# Minibinder mutations against the toxin RelE

The target was the bacterial addiction module toxin RelE.

Target sequence: MPDEVKRPLGYGLRLAQKGERAPDAKTLKGYDGAVELIEDHDGDSYRAVYTTRIDSAVYVLHCFQKKSTNGIAIPKHDKTTIESRLKDARRDAEDQRSASKSKGH

Starting binder: PPFDPEFKFVNFDAFESFLEMFGDLDNKDFERVKKKFKRLKKKGKFSKKILEELQDELNKAFIAYYDEYEQQ

Structure prediction before any mutation:
Amino acid sequence: MPDEVKRPLGYGLRLAQKGERAPDAKTLKGYDGAVELIEDHDGDSYRAVYTTRIDSAVYVLHCFQKKSTNGIAIPKHDKTTIESRLKDARRDAEDQRSASKSKGH
Amino acid sequence: PPFDPEFKFVNFDAFESFLEMFGDLDNKDFERVKKKFKRLKKKGKFSKKILEELQDELNKAFIAYYDEYEQQ
């Protein structure tokens, strides 16, 4: 994967981590609280899907490459993965709230 | 200083997808995390505590790398 793609894609994720949003970030239609970053390079599409902030964290759900630029739709396999991990992220955040009774670190 | 939000990963597969995309950036800290992940994966050591340790190491490397990039 080219550095020309990794650096700007990763920078968009760093902005999300800081509570900001890259200008080219797109809300995923049909997935409340999921955002996609896309970088196209040489007919390939590199994508990172993350949650909007949940408490003090951003969950990185799925990073993947799509070989075809024909259509911008996420492949069904990757959609299923994103859906499953979004549900898991919400559950993990709830579990973390419950588990954080004892602080001190 | 204010707490920086951090990345979390729900499981090792999510973490691995991130490393496959970003883990070969020319940066020693990313390389160290990637090597540790591969070693633990080969040994089959998959606990939530290990995921959290890798996650913390990755967050430190990621923040340092991209904060330096931002200041260019």

All structures and outcomes here are computed predictions, and none was measured at the bench.

## D13E

Binder D13, in the first helix, only grazed target R85. With glutamate there, computed binding stayed level, and the starting design remained the baseline. The longer side chain still made only marginal contact with R85, so the extra reach apparently did not bring the opposite charges together.

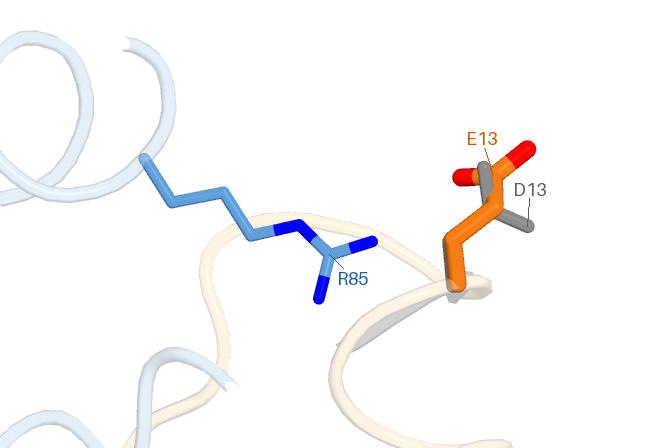
Binder D13E beside target R85, with the old side chain in gray, the new one in orange and the target in blue. The close-ups each come from a single predicted structure, whose polar contacts are dashed; the description keeps to bonds found in a majority of the models.

## F7D/Y66L

This variant replaced two aromatic residues. F7, on the binder's strand, lay against target L13, Q17, V58 and V60. Y66, in its third helix, covered target R7, G10, Y11 and R14 and hydrogen-bonded to the backbone of K6.

Computed binding went down, and both mutations were dropped. D7 hydrogen-bonded to target Q17 and still touched V60, but lost L13 and V58. L66 kept only target G10 and R14. Other contacts also disappeared, including the salt bridge from binder D4 to target R14, although binder D24 gained a hydrogen bond to the backbone of target M1. A charge beside hydrophobic residues and the loss of the tyrosine's ring and hydroxyl were both plausible costs, but neither mutation was tested alone.

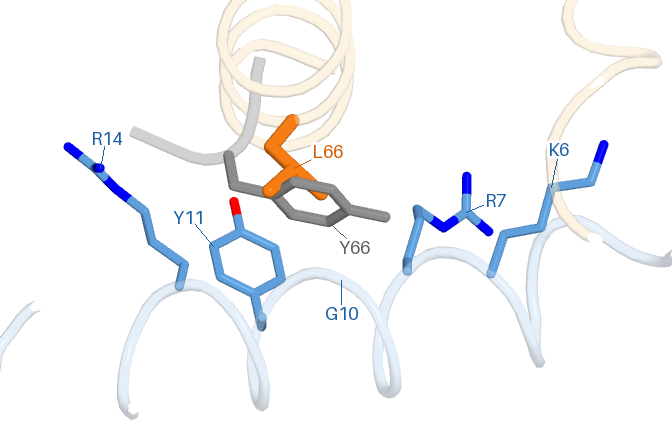
Binder Y66L with target K6, R7, G10, Y11 and R14.

## S17E

S17, in the binder's first helix, touched target C63 and hydrogen-bonded to its backbone. Glutamate left computed binding about the same, so the baseline did not change. E17 kept that hydrogen bond, added another to target H62 and formed a salt bridge with R85. The new contacts brought no clear gain, perhaps because stripping water from charged groups offsets much of the benefit of pairing them.

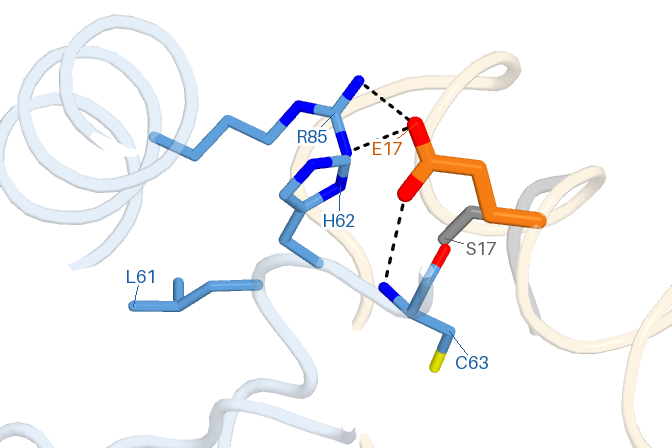
Binder S17E with target L61, H62, C63 and R85.

## D4S/E6D

D4, in the binder's opening loop, formed a salt bridge with target R14, while E6 paired its strand backbone with target S56 and V58. Mutating both had little effect on computed binding, and neither was kept. S4 made no lasting contact, and D6 retained the backbone bond to target V58 alone. The lost interactions therefore seemed dispensable in this design.

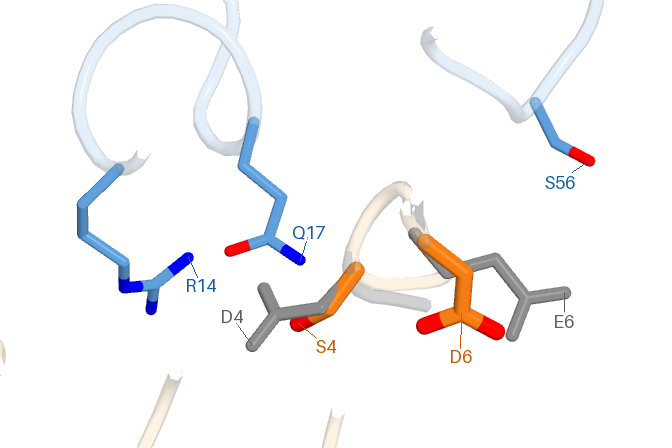
Binder D4S/E6D with target R14, Q17 and S56.

## Q72F

The binder's last residue, Q72, brushed target R7. Computed binding held steady with phenylalanine, and the baseline kept glutamine. The ring found no stable partner, probably because the end of the chain lay at the margin of the interface.

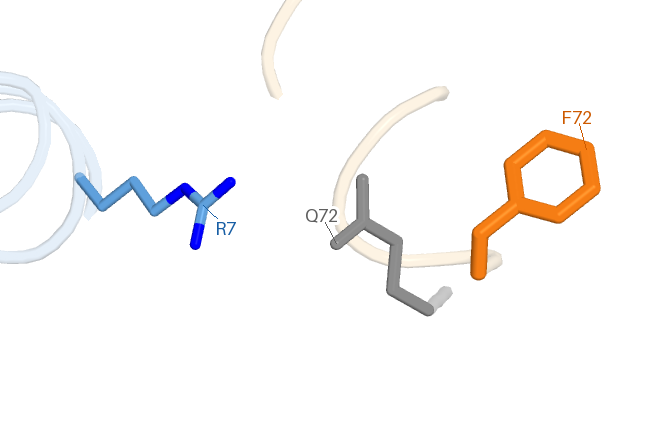
Binder Q72F near target R7.

## M21L

From the binder's first helix, M21 reached among target M1, L9, Y46, C63 and F64. Leucine made no real difference to computed binding and was not adopted. The shorter, branched side chain reached only target M1 and C63, which suggested that partly covering this hydrophobic patch was enough.

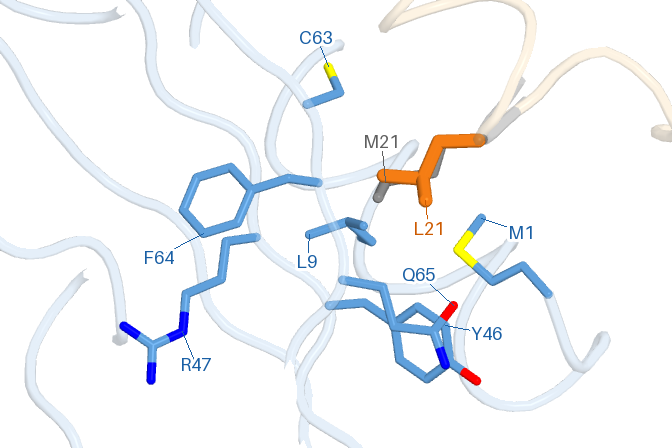
Binder M21L among target M1, L9, Y46, C63 and F64.

## P5L

P5, just before the binder's strand, rested against target Q17 and S56. Computed binding went up with leucine, and this variant became the baseline.

L5 kept those contacts, extended to target R53, A57 and V58, and formed a backbone-to-backbone hydrogen bond with target Q17. Proline has no amide hydrogen to donate, and its ring restricts the backbone. Leucine probably helped both by freeing the backbone to bond and by laying a larger nonpolar side chain between the target's helix and strand.

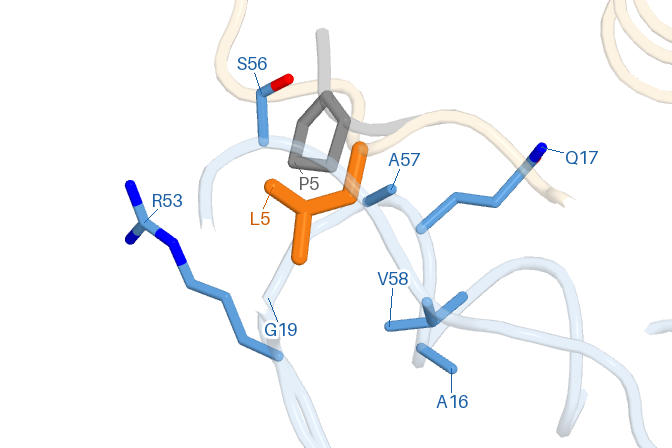
Binder P5L with target Q17, R53, S56, A57 and V58.

## Y69A

In the new baseline, Y69 of the binder's third helix leaned on target R7. Trimming it to alanine left computed binding essentially unchanged, and tyrosine stayed. A69 had no persistent contact, and binder E70 no longer lay against target Y11. This end of the helix appeared to contribute little through packing.

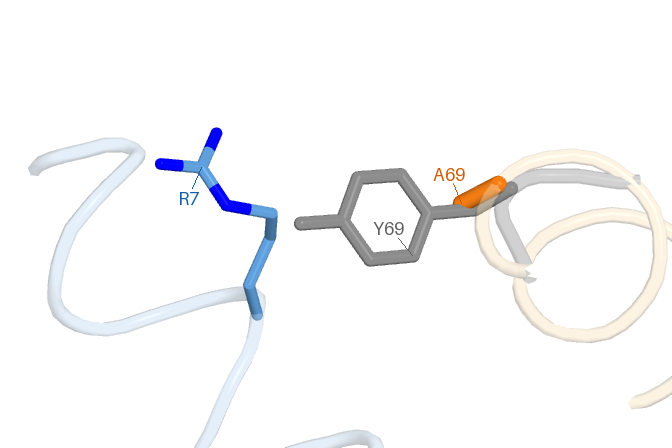
Binder Y69A near target R7.

## F18M

F18, in the binder's first helix, sat against target C63. The methionine variant matched the baseline in computed binding and was set aside. M18 touched target V60 as well as C63, while binder F62 lost contact with target Q17. A flexible hydrophobic chain seemed able to stand in for the ring.

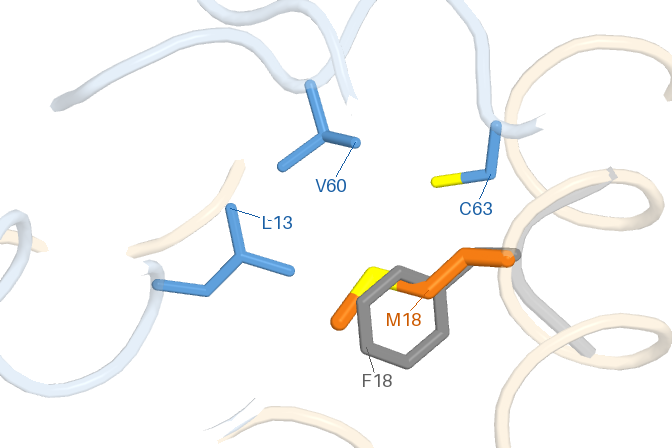
Binder F18M with target L13, V60 and C63.

## I63H

I63, in the binder's third helix, lay along target R14. Computed binding hardly moved with histidine, so isoleucine remained. H63 preserved the packing and added a hydrogen bond to R14. That bond may simply have replaced one the arginine could make with water.

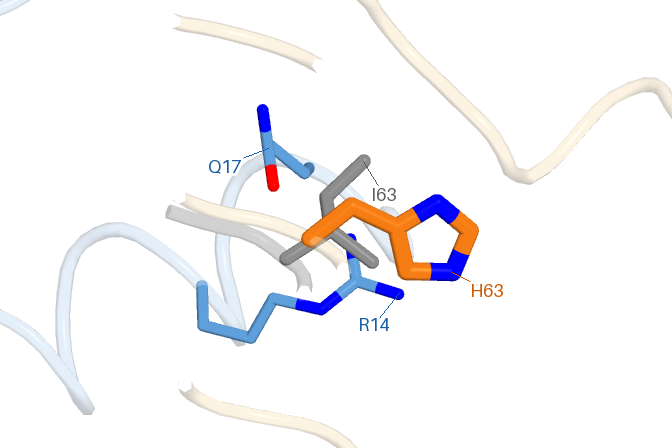
Binder I63H with target R14 and Q17.

## D13E on the P5L baseline

Binder D13 still only skimmed target R85 when this mutation came up again. Once more computed binding was flat, and the baseline stood. E13 engaged R85 no more closely than aspartate had, just as in the starting design.

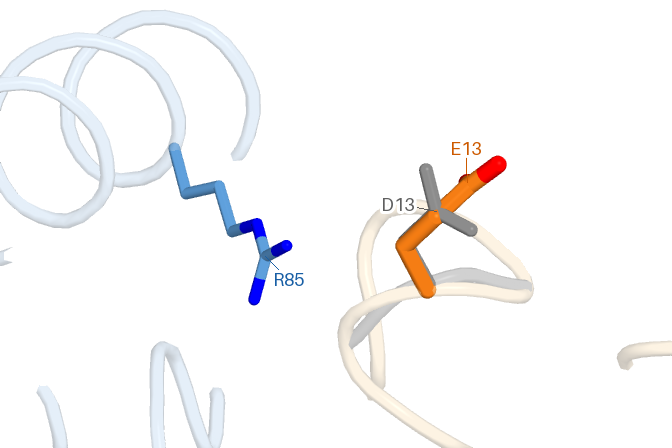
Binder D13E beside target R85.

## Y69R

Binder Y69, which touched target R7, was next changed to arginine. There was no appreciable shift in computed binding, and the mutation was dropped. R69 made no stable contact, and binder E70 again lost its packing with target Y11. Together with the alanine variant, this suggested that the ring was not needed.

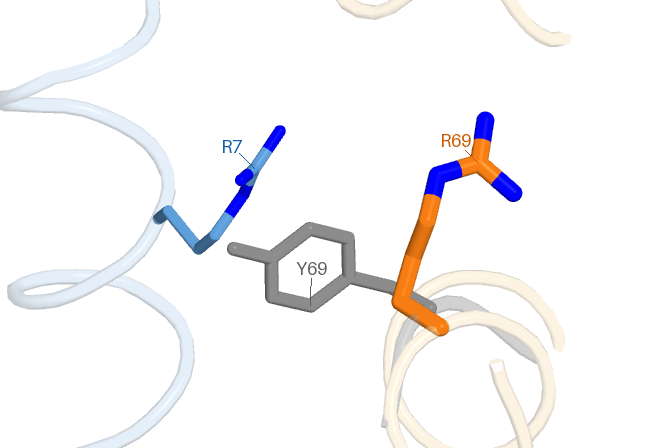
Binder Y69R near target R7.

## F7L/S17E

In this baseline, binder F7 contacted target L13, Q17 and V60, and binder S17 touched target C63 and bonded to its backbone. The double mutation raised computed binding, and both changes joined P5L in the baseline.

L7 kept target Q17 and V60 but gave up L13. E17 retained the contacts with target C63 and added a hydrogen bond to H62 and a salt bridge with R85. S17E had made the same bonds without benefit before P5L was present, and F7L was never tried alone, so the gain could not be assigned to either. Unlike the earlier aspartate, leucine kept position 7 nonpolar, which probably suited target V60.

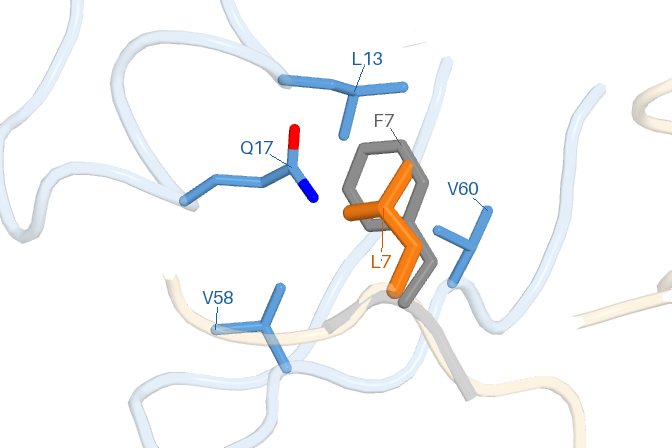
Binder F7L with target L13, Q17, V58 and V60.

## F12D

F12, in the binder's first helix, had no regular contact with RelE. Computed binding was indifferent to aspartate, and phenylalanine was retained. D12 also stayed clear of the target, which probably explained why so large a chemical change mattered so little.

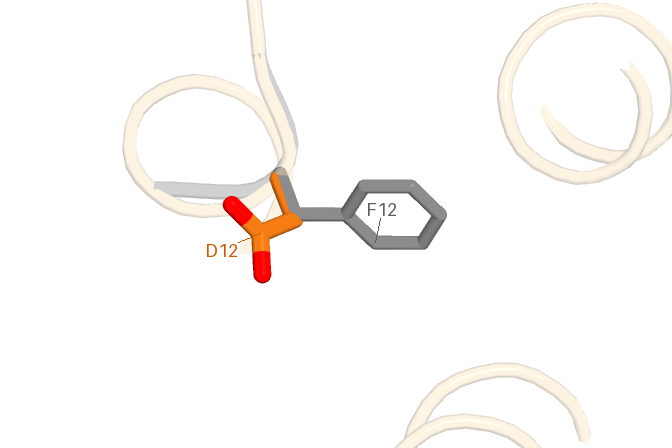
Binder F12D, with no target residue close enough to draw.

## P1G

The binder's first residue, P1, made no lasting contact with the target. Glycine sent computed binding up and was carried into the baseline. G1 made no lasting contact either, so the contacts did not explain the gain.

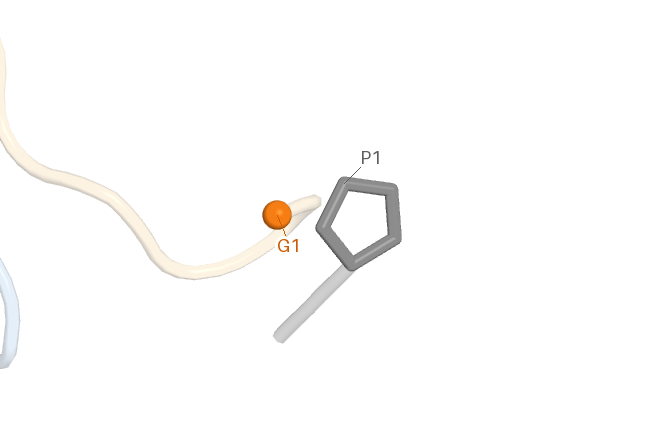
Binder P1G, with no target residue near enough to show.

## I63E

This variant put an acid in place of binder I63, which still lay against target R14. Computed binding stayed where it was, as did the baseline. E63 kept the packing and hydrogen-bonded to target Q17, but formed no salt bridge with R14. Isoleucine, histidine and glutamate all rested on that arginine, which may be why they fared alike.

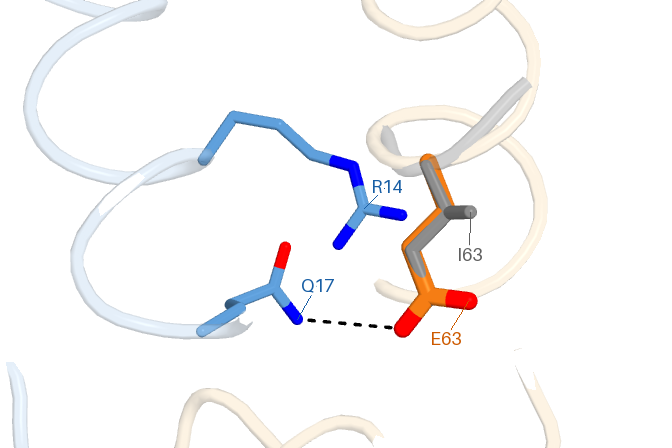
Binder I63E with target R14 and Q17.

## E6S

Binder E6 held target S56 and V58 through backbone hydrogen bonds. Serine gave much the same computed binding and was not kept. The backbone pairing survived, though binder Y65 lost a hydrogen bond to target R7. As with aspartate earlier, the side chain at position 6 seemed to matter little.

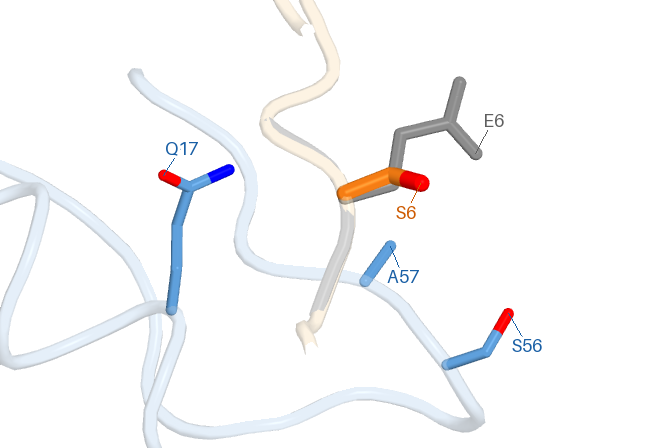
Binder E6S with target Q17, S56 and A57.

## M21F

Binder M21 now touched target M1, L9, C63 and F64. Phenylalanine neither raised nor lowered computed binding noticeably, and methionine stayed. F21 covered the same residues plus target Y46. Contacts elsewhere were traded: for example, binder K8 gained a hydrogen bond to target Q96, while binder D24 lost its salt bridge with target K6. The patch appeared to accept hydrophobic side chains of several shapes.

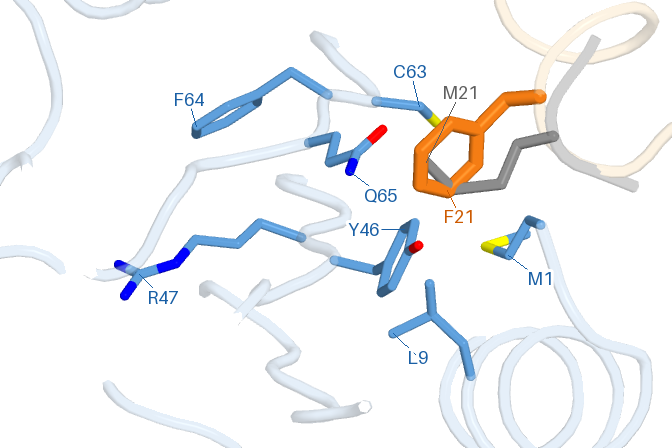
Binder M21F among target M1, L9, Y46, C63 and F64.

## A14L

A14, in the binder's first helix, touched target R85. With leucine, computed binding remained about even, and the baseline kept alanine. L14 also reached target V60 and L61, and binder L5 and L7 picked up target V58. There was evidently room for a larger residue, but the contacts did not show why filling it brought no gain.

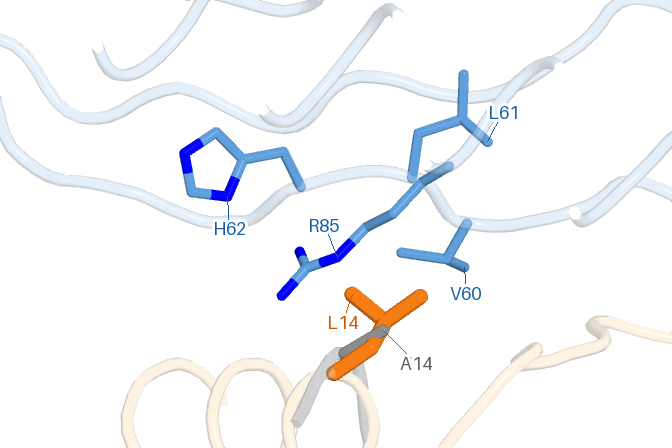
Binder A14L with target V60, L61, H62 and R85.

## P1G/P5L/F7L/S17E

The best design carried these four mutations. Its computed binding was far above that of the start, and its interface was predicted with confidence.

Final binder: GPFDLELKFVNFDAFEEFLEMFGDLDNKDFERVKKKFKRLKKKGKFSKKILEELQDELNKAFIAYYDEYEQQ

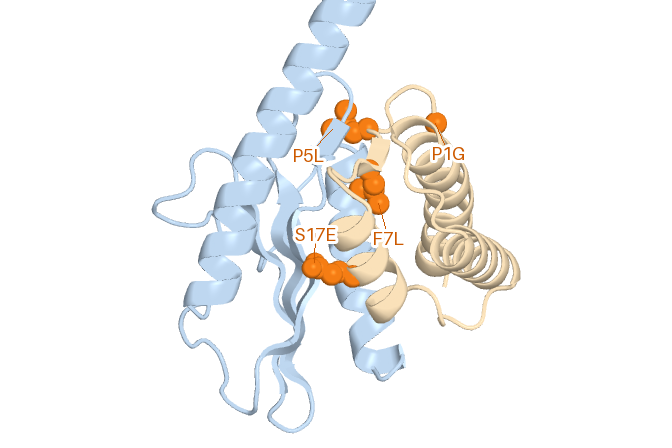
The final complex, with RelE in pale blue, the binder in pale orange and side chains that differ from the start as orange spheres.

## What RelE wants from a binder

The predictions favored a binder strand paired with the target's own, with the backbone of positions 6 and 8 bonded to target S56, V58 and V60. The clearest lesson was leucine rather than proline at position 5, which added packing and a backbone bond to target Q17. Leucine at 7 against target V60 and glutamate at 17 facing target H62, C63 and R85 were favored as a pair.

Hydrophobic residues at binder positions 18, 21 and 22 covered target M1, L9, L13, C63 and F64, with latitude in shape at 18 and 21. Aromatic binder residues F62 and Y66 lay along the target helix around G10 and R14. Binder D24, D67 and E70 paired with target K6, R14 and K18, respectively, although these acids were never mutated.

The predictions disfavored combining a charge at binder position 7 with loss of the tyrosine at 66. Extra contacts at 14 or 63 earned nothing, nor did the mutations at peripheral positions 12, 13, 69 and 72. Glycine at position 1 was favored for no visible reason, so it offered no general rule.